Design notebook: a minibinder for UPF0276 protein Swit_4400

Target, UPF0276 protein Swit_4400 (the sequence may be one domain of it): MSGMSRSLFGLGLRKPHYGDFLDGDAPVAVDFVEVISENFMVPGGRPRDVLRRVRERHPVALHGVSMSVGSADGIDRDYLARLRLLADEVDPLFVSDHLCWTRIEGFNAHDLLPLPYTEEALDVVCANIAIAQDVLGRAMLIENPSSYVAFDAPMTEWEFLDAMCARTGCGLLLDVNNIYVSASNHGFDAQAYLAGIPADRVAQIHLAGHSQGRTLLIDTHDRPVPPPVWALYEAAIAKLGPVATMIERDDDIPPLAELIDELQVARDMANAHMRRAA

Starting binder, a 93-residue minibinder: MKILWLSAKARPIKDDDDDDDDVEEVLQLTAVVRVELENGRKIIAVLMAILKFYKDGDIDIDIEIIANEDKFTEDEIDELKSKVKDELEEKFK

In silico complex, binder last:
């Protein structure tokens, strides 16, 4: 596979854009398409037909929201089996989910809650990731969350991520917007975060926008990437080199051409960095 | 009791039918907390906290325990809510 050393630039598959992806004479100008795994974890029907047709023209990444690697009562084996079937069909570039918990001692939060960064949580997360990777037959990527309020954590988030990757062999999906949001909400230096993560484990980057509340930034992913997130992205690629990158827009979804133009900004920044590094 | 750790997700919510001009923002926090009781037992609870931020700088915090409340006595519930409220007030001060 010649060209595997170059950065890939992608967008998420969203319903308003199905016509753009399915009905055009030429493929959309992206290097890959990311889908929300759970939306396609069905045995057939229109969702699988849409995904199959997209996959015919574009490599696919699978991004989940339900694995709950932080849940001490374990990972749902039926969920993993269904995810394995989907992965076998699409042959994805990446399979990812979040560093979070959604279930806590039988309670379902219906949300991606941030973990306490304790050794106990690390043991749970690593055990669950090991099970998931065994069922999937591949390493997976774990995405850093945005964080809002935390007290008395014995390690930093980047120390937790480093230990997690070392113990499990998993990779990172590094969400640069989430670093910025967490740094603002907790008052830490985003550069310390970048310095602390295992750079050689980062396989994918997410870029997104956020909103400003009175006291906290909220990771809404409903607007363009703002200048301070672009600045942090430039710092990240200076450390990481070429990494697959996508712009994640989850709400207020604009016409596809607007997202392609925004993605071109990321391509231009990565190319300019490679020229300066040379 | 002693809070061993707390981790929370926040989102803004709309404020229905209160003094709209006096309230600047309302946040909903879903928090997971681990506590050590006086007898050494360690319990995880899930809390829902509603924070109302007033234009004059006052903060009103209302806390409900939404998981594992039955693992606490009524006095322990009152203590937990008080300790979490104090930590949140300090955070947003």
């Amino acid at each position: 596979m010649s060209g595997m050393s170059r950065s890939l630039f992608g967008l998420g598959l969203r319903k308003p854009h199905y016509g753009d992806f399915l009905d055009g004479d030429a493929p959309v100008a992206v290097d890959f398409v990311e889908v929300i795994s759970e939306n396609f974890m069905v045995p057939g029907g229109r969702p699988r037909d849409v995904l199959r047709r997209v996959r015919e023209r574009h490599p696919v990444a699978l991004h989940g929201v339900s694995m709950s690697v932080g849940s001490a009562d374990g990972i749902d084996r039926d969920y993993l089996a269904r995810l394995r079937l989907l992965a076998d069909e699409v042959d994805p570039l990446f399979v990812s989910d979040h560093l979070c918990w959604t279930r806590i001692e039988g309670f379902n939060a219906h949300d991606l809650l941030p973990l306490p960064y304790t050794e106990e949580a690390l043991d749970v997360v690593c055990a669950n990731i090991a099970i998931a990777q065994d069922v999937l037959g591949r390493a997976m990527l774990i995405e850093n969350p945005s964080s809002y309020v935390a007290f008395d954590a014995p390690m930093t988030e980047w120390e937790f991520l480093d230990a997690m990757c070392a113990r499990t062999g998993c990779g990172l999906l590094l969400d640069v917007n989430n670093i910025y949001v967490s740094a603002s909400n907790h008052g830490f230096d985003a550069q310390a975060y970048l310095a602390g993560i295992p750079a050689d484990r980062v396989a994918q980057i997410h870029l997104a926008g956020h909103s400003q509340g009175r006291t906290l930034l909220i990771d809404t992913h409903d607007r363009p990437v703002p200048p301070p997130v672009w600045a942090l992205y430039e710092a990240a690629i200076a450390k990481l080199g070429p990494v697959a990158t996508m712009i994640e827009r989850d709400d207020d979804i604009p016409p596809l051409a607007e997202l392609i133009d925004e993605l071109q900004v990321a391509r231009d920044m990565a190319n300019a960095h490679m020229r300066r590094a040379a | 009791m002693k809070i061993l750790w707390l981790s929370a997700k926040a989102r803004p919510i709309k404020d229905d039918d209160d003094d709209d001009d006096d309230v600047e923002e309302v946040l909903q926090l879903t928090a997971v907390v681990r506590v050590e009781l006086e007898n050494g037992r360690k319990i995880i609870a899930v809390l829902m906290a509603i924070l109302k931020f007033y234009k004059d700088g006052d903060i009103d915090i209302d806390i409900e325990i939404i998981a594992n409340e039955d693992k606490f006595t009524e006095d322990e519930i009152d203590e937990l809510k008080s300790k979490v409220k104090d930590e949140l007030e300090e955070k947003f001060k």

None of the binders described here was made or tested; the structures and the effects on binding are all computed predictions.

1. The first replacement was p.Ala8Leu, in the binder's first strand. Ala8 paired backbone to backbone with target Val149, its small side chain adding little contact of its own. Honestly, the p.Ala8Leu mutant looks like a step backward in predicted binding, so Ala8 stayed. Leu8 was modelled against target Tyr148 and Val149, but the backbone pairing at this position was gone. The likely reason is size: the bulkier side chain may have pushed the strand out of register with the target's edge.

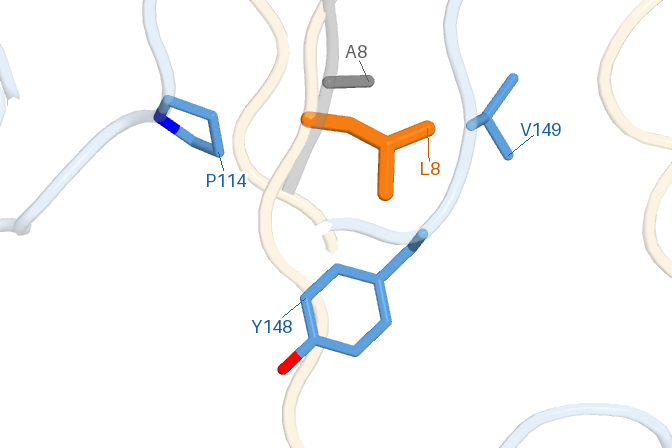
Close-up of p.Ala8Leu, with the old side chain in gray, the new one in orange and target residues Pro114, Tyr148 and Val149 in blue. Throughout, dashed lines are the polar contacts of just the one model drawn; the discussion ignores those that don't recur across predictions.

2. Next came p.Lys71Tyr, in a binder loop. Lys71 formed a salt bridge with target Glu105. In comparison to the best design so far, the binder carrying p.Lys71Tyr shows a predicted loss of affinity for the target, and Lys71 was kept. Tyr71 made no lasting contact with the target, and binder Val46 no longer rested on target Ile104. Tyrosine is neutral at this position, so it could not replace the charge pairing with Glu105, which probably accounts for some of the loss.

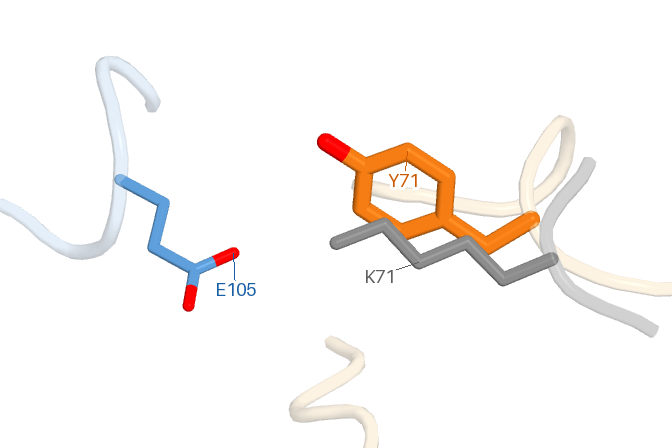
Close-up of p.Lys71Tyr beside target residue Glu105.

3. This design carried p.Lys91Val, in the binder's C-terminal helix. The side chain of Lys91 hydrogen-bonded to the backbone of target Asn185. Entry for p.Lys91Val; relative to the best design so far, predicted binding deteriorates, and the replacement was dropped. Val91 lay against target Val149, a reasonable greasy match, but valine cannot make the lysine's hydrogen bond. Contacts elsewhere changed too: binder Glu24 lost its salt bridge with target Arg214, so the cause may not be purely local.

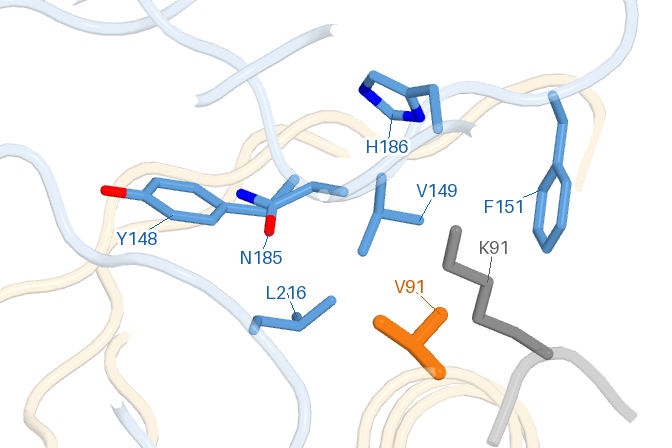
Close-up of p.Lys91Val with target residues Tyr148, Val149, Phe151, Asn185, His186 and Leu216.

4. The replacement here was p.Leu4Val, near the start of the first strand. Leu4 had only a marginal contact with target Asp152. Honestly, the p.Leu4Val mutant looks like a step backward by prediction, and Leu4 remained. Val4 had no lasting contact with the target. So little was touched before or after that the contacts do not explain the result; a change in the binder's own packing is possible but was not shown.

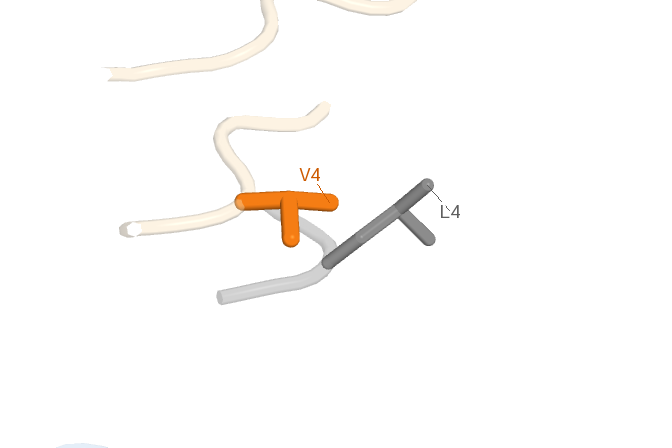
Close-up of p.Leu4Val, where no target residue is close enough to be drawn.

5. Then p.Leu6Phe, also in the first strand. Leu6 covered target Phe151 and paired with it backbone to backbone. In comparison to the best design so far, the binder carrying p.Leu6Phe shows no real change in predicted affinity for the target, and Leu6 was retained. Phe6 kept the pairing and the contact with Phe151 and also reached target Val149, while binder Val46 lost its contact with target Ile104. Both side chains are large and nonpolar, which probably explains why this greasy patch accepted either.

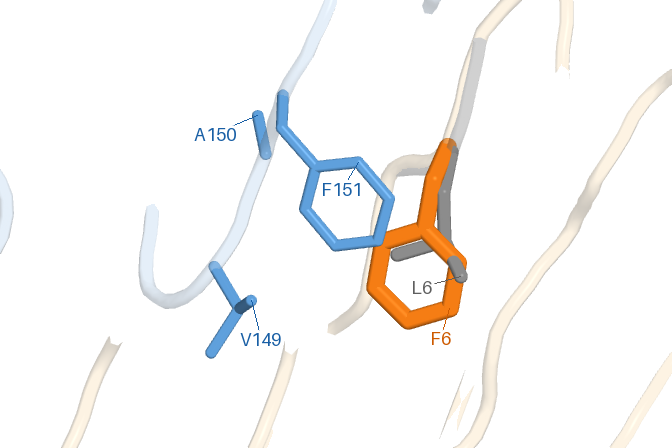
Close-up of p.Leu6Phe with target residues Val149, Ala150 and Phe151.

6. Still in the first strand, the next design had p.Lys9Tyr. Lys9 lay along target Asp111 and Tyr148 and formed a salt bridge with Asp111. Entry for p.Lys9Tyr; relative to the best design so far, binding is predicted to deteriorate, and Lys9 was kept. Tyr9 still touched Asp111 and Tyr148 and added target Leu113. More surface was covered, yet the charge pairing with Asp111 was lost, and that is the likeliest cost.

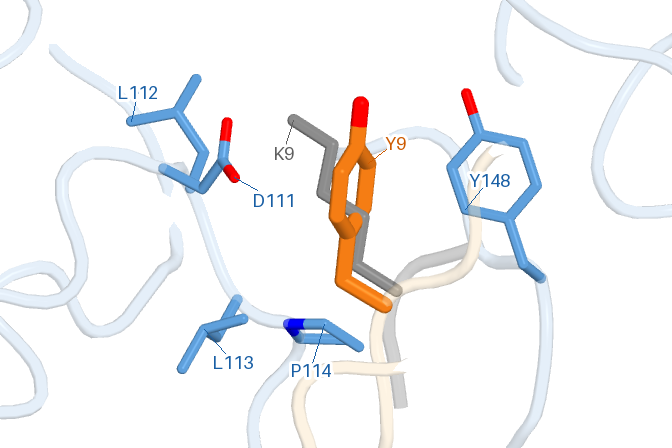
Close-up of p.Lys9Tyr with target residues Asp111, Leu112, Leu113, Pro114 and Tyr148.

7. The replacement p.Phe53Tyr lies in the binder's third strand. Phe53 rested on target Arg214. Honestly, the p.Phe53Tyr mutant looks like an improvement in predicted binding, and it was carried forward as the new best design. Tyr53 kept the contact with Arg214, lay against target Thr215 and hydrogen-bonded to it. The added hydroxyl is the only difference between the two side chains, so the new polar contact is the probable source of the gain.

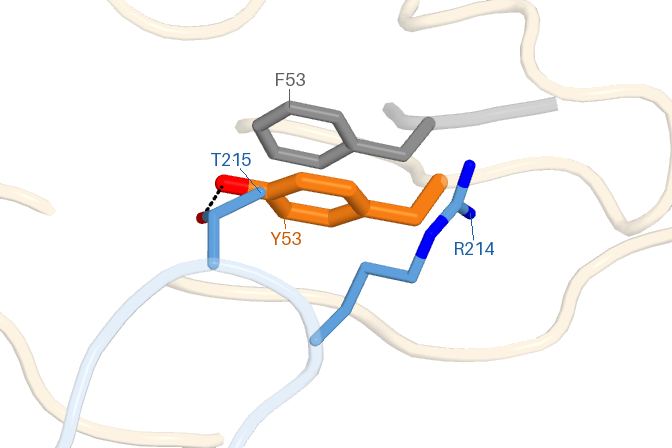
Close-up of p.Phe53Tyr with target residues Arg214 and Thr215.

8. With Tyr53 in place, p.Ala67His was tried in the fourth strand. Ala67 sat against target Phe107. In comparison to the best design so far, the binder carrying p.Ala67His shows a predicted loss of affinity for the target, and Ala67 stayed. His67 kept the contact with Phe107 and hydrogen-bonded to the backbone of target Ile104. Elsewhere, binder Leu6 lost its backbone pairing with target Phe151, and Tyr53 its packing on Thr215. The larger, more polar ring may have shifted the binder, at a cost greater than one new hydrogen bond repaid.

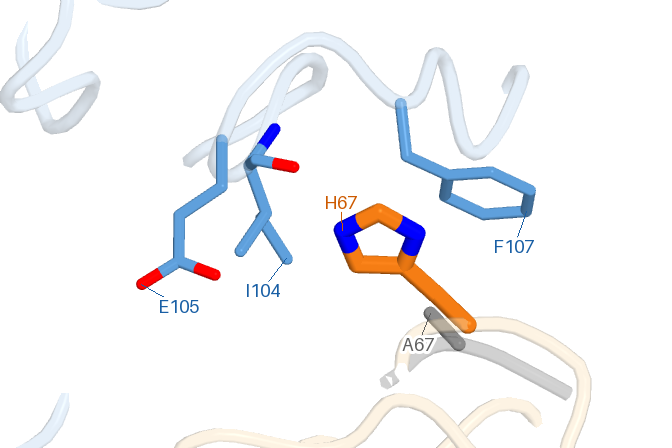
Close-up of p.Ala67His with target residues Ile104, Glu105 and Phe107.

9. The next design had p.Phe92Leu, near the end of the helix. In the best design so far, Phe92 touched target Val149, Thr215 and Leu216. Entry for p.Phe92Leu; relative to that design, predicted binding improves, and Leu92 was carried forward together with Tyr53. Leu92 touched only Leu216. Fewer contacts came with a better prediction, so the contact list does not explain the gain; a smaller side chain may simply sit with less strain.

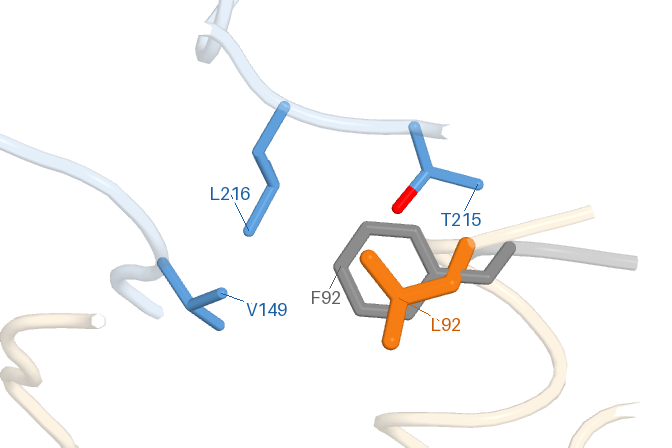
Close-up of p.Phe92Leu with target residues Val149, Thr215 and Leu216.

10. Back in the first strand, the replacement was p.Trp5His. Trp5 lay across target Trp101 and Pro116. Honestly, the p.Trp5His mutant looks like a large step backward in the predictions, and Trp5 was kept. His5 held on to Pro116 but lost Trp101, and binder Lys9 exchanged its salt bridge with target Asp111 for one with Asp219. Histidine is smaller and more polar than tryptophan, so it probably covers this aromatic patch poorly.

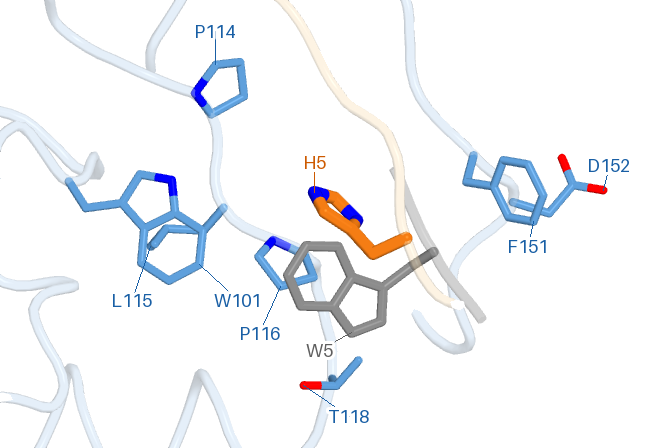
Close-up of p.Trp5His with target residues Trp101, Pro114, Leu115, Pro116, Thr118, Phe151 and Asp152.

11. In the second strand, p.Leu27Phe was tried. Leu27 packed against target Ile218. In comparison to the best design so far, the binder carrying p.Leu27Phe shows a large predicted loss of affinity for the target, and Leu27 remained. Phe27 made only slight contact with Ile218. Binder Trp5 left target Trp101 and Pro116, and Leu6 lost its backbone pairing with target Phe151. The bigger ring probably did not fit in leucine's place, and the binder appears to have shifted as a result.

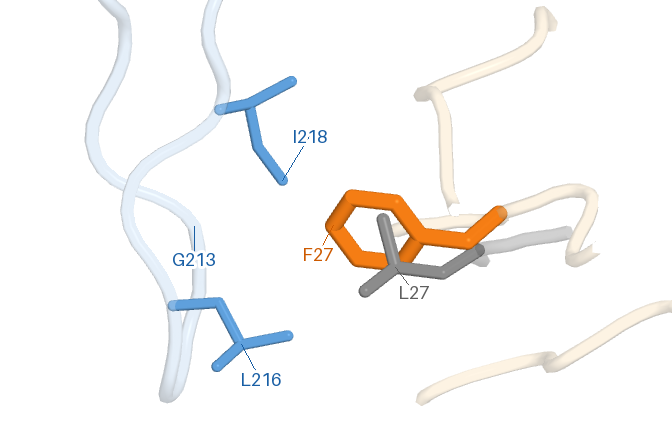
Close-up of p.Leu27Phe with target residues Gly213, Leu216 and Ile218.

12. The replacement p.Pro12Phe falls at the far end of the first strand. Pro12 touched target Ile218 alone. Entry for p.Pro12Phe; relative to the best design so far, binding improves by prediction, and Phe12 was carried forward with Tyr53 and Leu92. Phe12 kept Ile218 and also covered target Ser211, Gly213 and Thr220. The larger nonpolar surface is the likely reason.

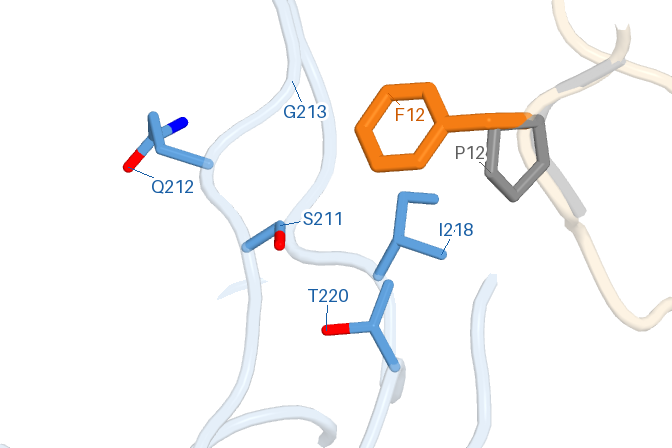
Close-up of p.Pro12Phe with target residues Ser211, Gln212, Gly213, Ile218 and Thr220.

13. Position 53 was revisited with p.Tyr53Arg. Tyr53 packed on target Arg214 and Thr215 and hydrogen-bonded to Thr215. Honestly, the p.Tyr53Arg mutant looks like a step backward in predicted binding, and Tyr53 stayed. Arg53 kept the hydrogen bond and the contact with Arg214 but lost its packing on Thr215, and the neighboring Tyr54 lost its backbone hydrogen bond to Arg214. Placing a positive charge beside the positively charged Arg214 is a plausible cause.

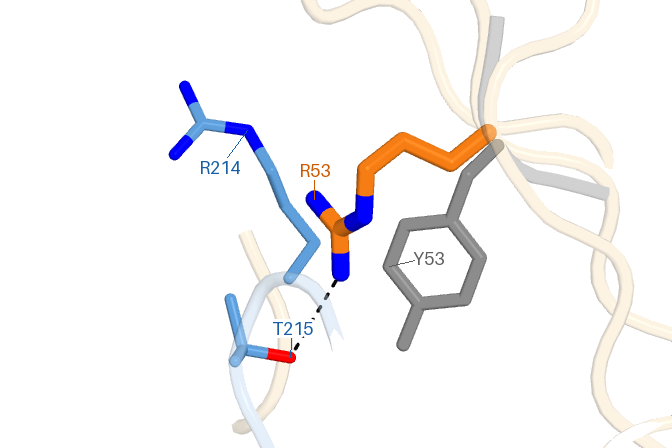
Close-up of p.Tyr53Arg with target residues Arg214 and Thr215.

14. The replacement p.Lys55Arg was in a binder loop, where Lys55 had no lasting contact with the target. In comparison to the best design so far, the binder carrying p.Lys55Arg shows no meaningful change in predicted affinity for the target, and Lys55 was retained. Arg55 made no lasting contact either. Both side chains are positively charged and both sit away from the target, so a neutral result is unsurprising.

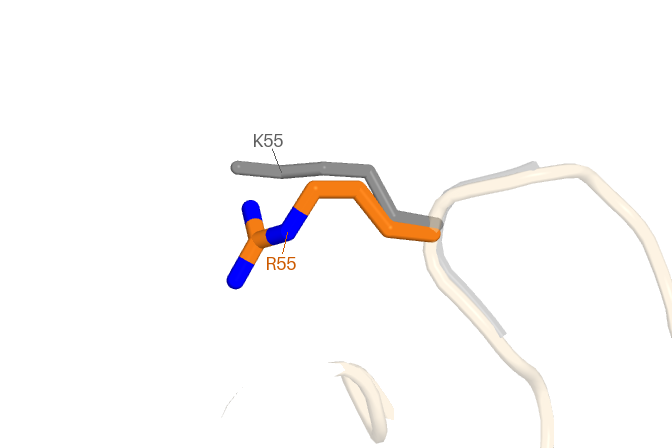
Close-up of p.Lys55Arg, where no target residue is close enough to be drawn.

15. Position 8 was tried again, this time with p.Ala8Lys. Ala8 still paired backbone to backbone with target Val149. Entry for p.Ala8Lys; relative to the best design so far, predicted binding deteriorates badly, and Ala8 was kept. Lys8 only grazed target Pro114, Ser146, Ser147 and Tyr148. The pairing with Val149 was lost, as it was with leucine, and binder Trp5 came away from target Trp101 and Pro116. A long side chain again seems too big for this position.

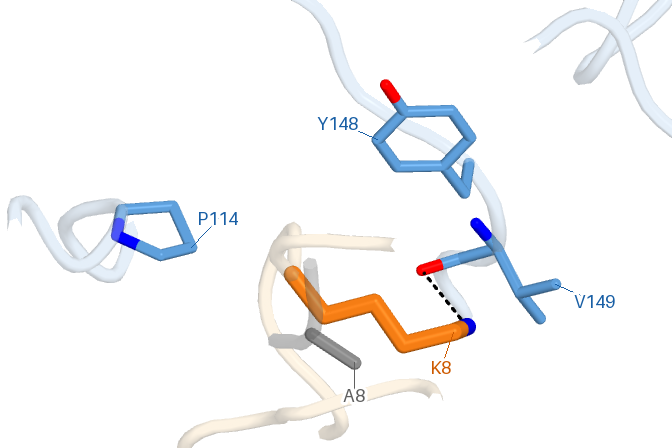
Close-up of p.Ala8Lys with target residues Pro114, Tyr148 and Val149.

16. The last replacement was p.Ala67Val, in the fourth strand. Ala67 rested on target Phe107. Honestly, the p.Ala67Val mutant looks like a wash in predicted binding, and Ala67 was kept. Val67 stayed on Phe107. Binder Ile44 gained contact with target Glu105, while Lys71 lost its salt bridge with that residue. Valine is small and nonpolar like alanine, which probably explains why it was tolerated where histidine was not.

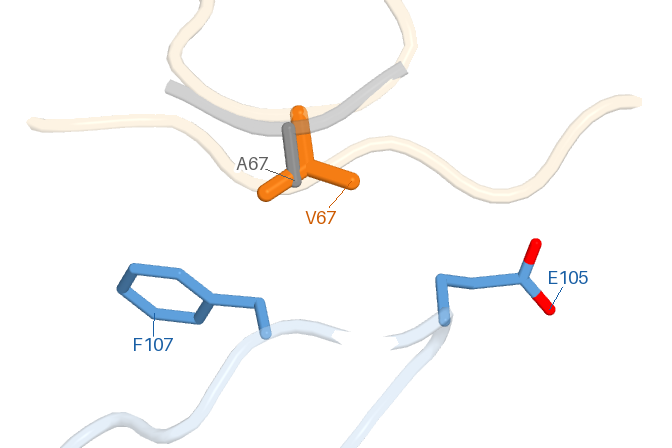
Close-up of p.Ala67Val with target residues Glu105 and Phe107.

The best design overall was the one from entry 12, the starting binder with p.Phe53Tyr, p.Phe92Leu and p.Pro12Phe. Its binding is predicted to be far better than that of the start.

Final binder: MKILWLSAKARFIKDDDDDDDDVEEVLQLTAVVRVELENGRKIIAVLMAILKYYKDGDIDIDIEIIANEDKFTEDEIDELKSKVKDELEEKLK

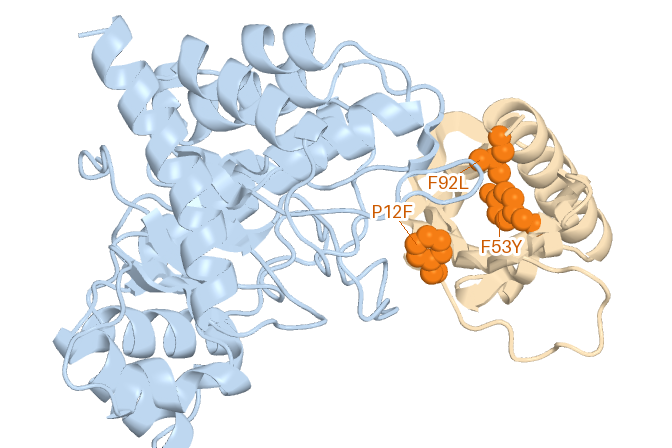
The whole final complex, with the target in pale blue, the binder in pale orange and the side chains that differ from the start as orange spheres.

What this target wants from a binder, as far as the predictions go, is a first strand that pairs with its edge at Val149 and Phe151. They favor a small residue at position 8, since leucine and lysine both did worse there, and a large nonpolar one at position 6, where leucine and phenylalanine came out even. Position 5 is best served by tryptophan over target Trp101 and Pro116, and position 12 by phenylalanine around Ile218.

Opposite target Arg214 and Thr215, tyrosine at position 53 outdid both phenylalanine and arginine: an aromatic ring with a hydroxyl, and no added positive charge. Leucine is favored at 27 and 92, although the contacts do not explain the gain at 92. Position 67 needs a small nonpolar residue against Phe107.

Lysine is favored at 9, near Asp111, and at 91, by the target's backbone. It is also favored at 71, near Glu105, with some doubt, because the valine design at 67 lost that salt bridge without a predicted penalty. The things to avoid are bulk at 8 and 27, a small polar ring at 5, and trading away lysine's charge at 9 for more surface contact.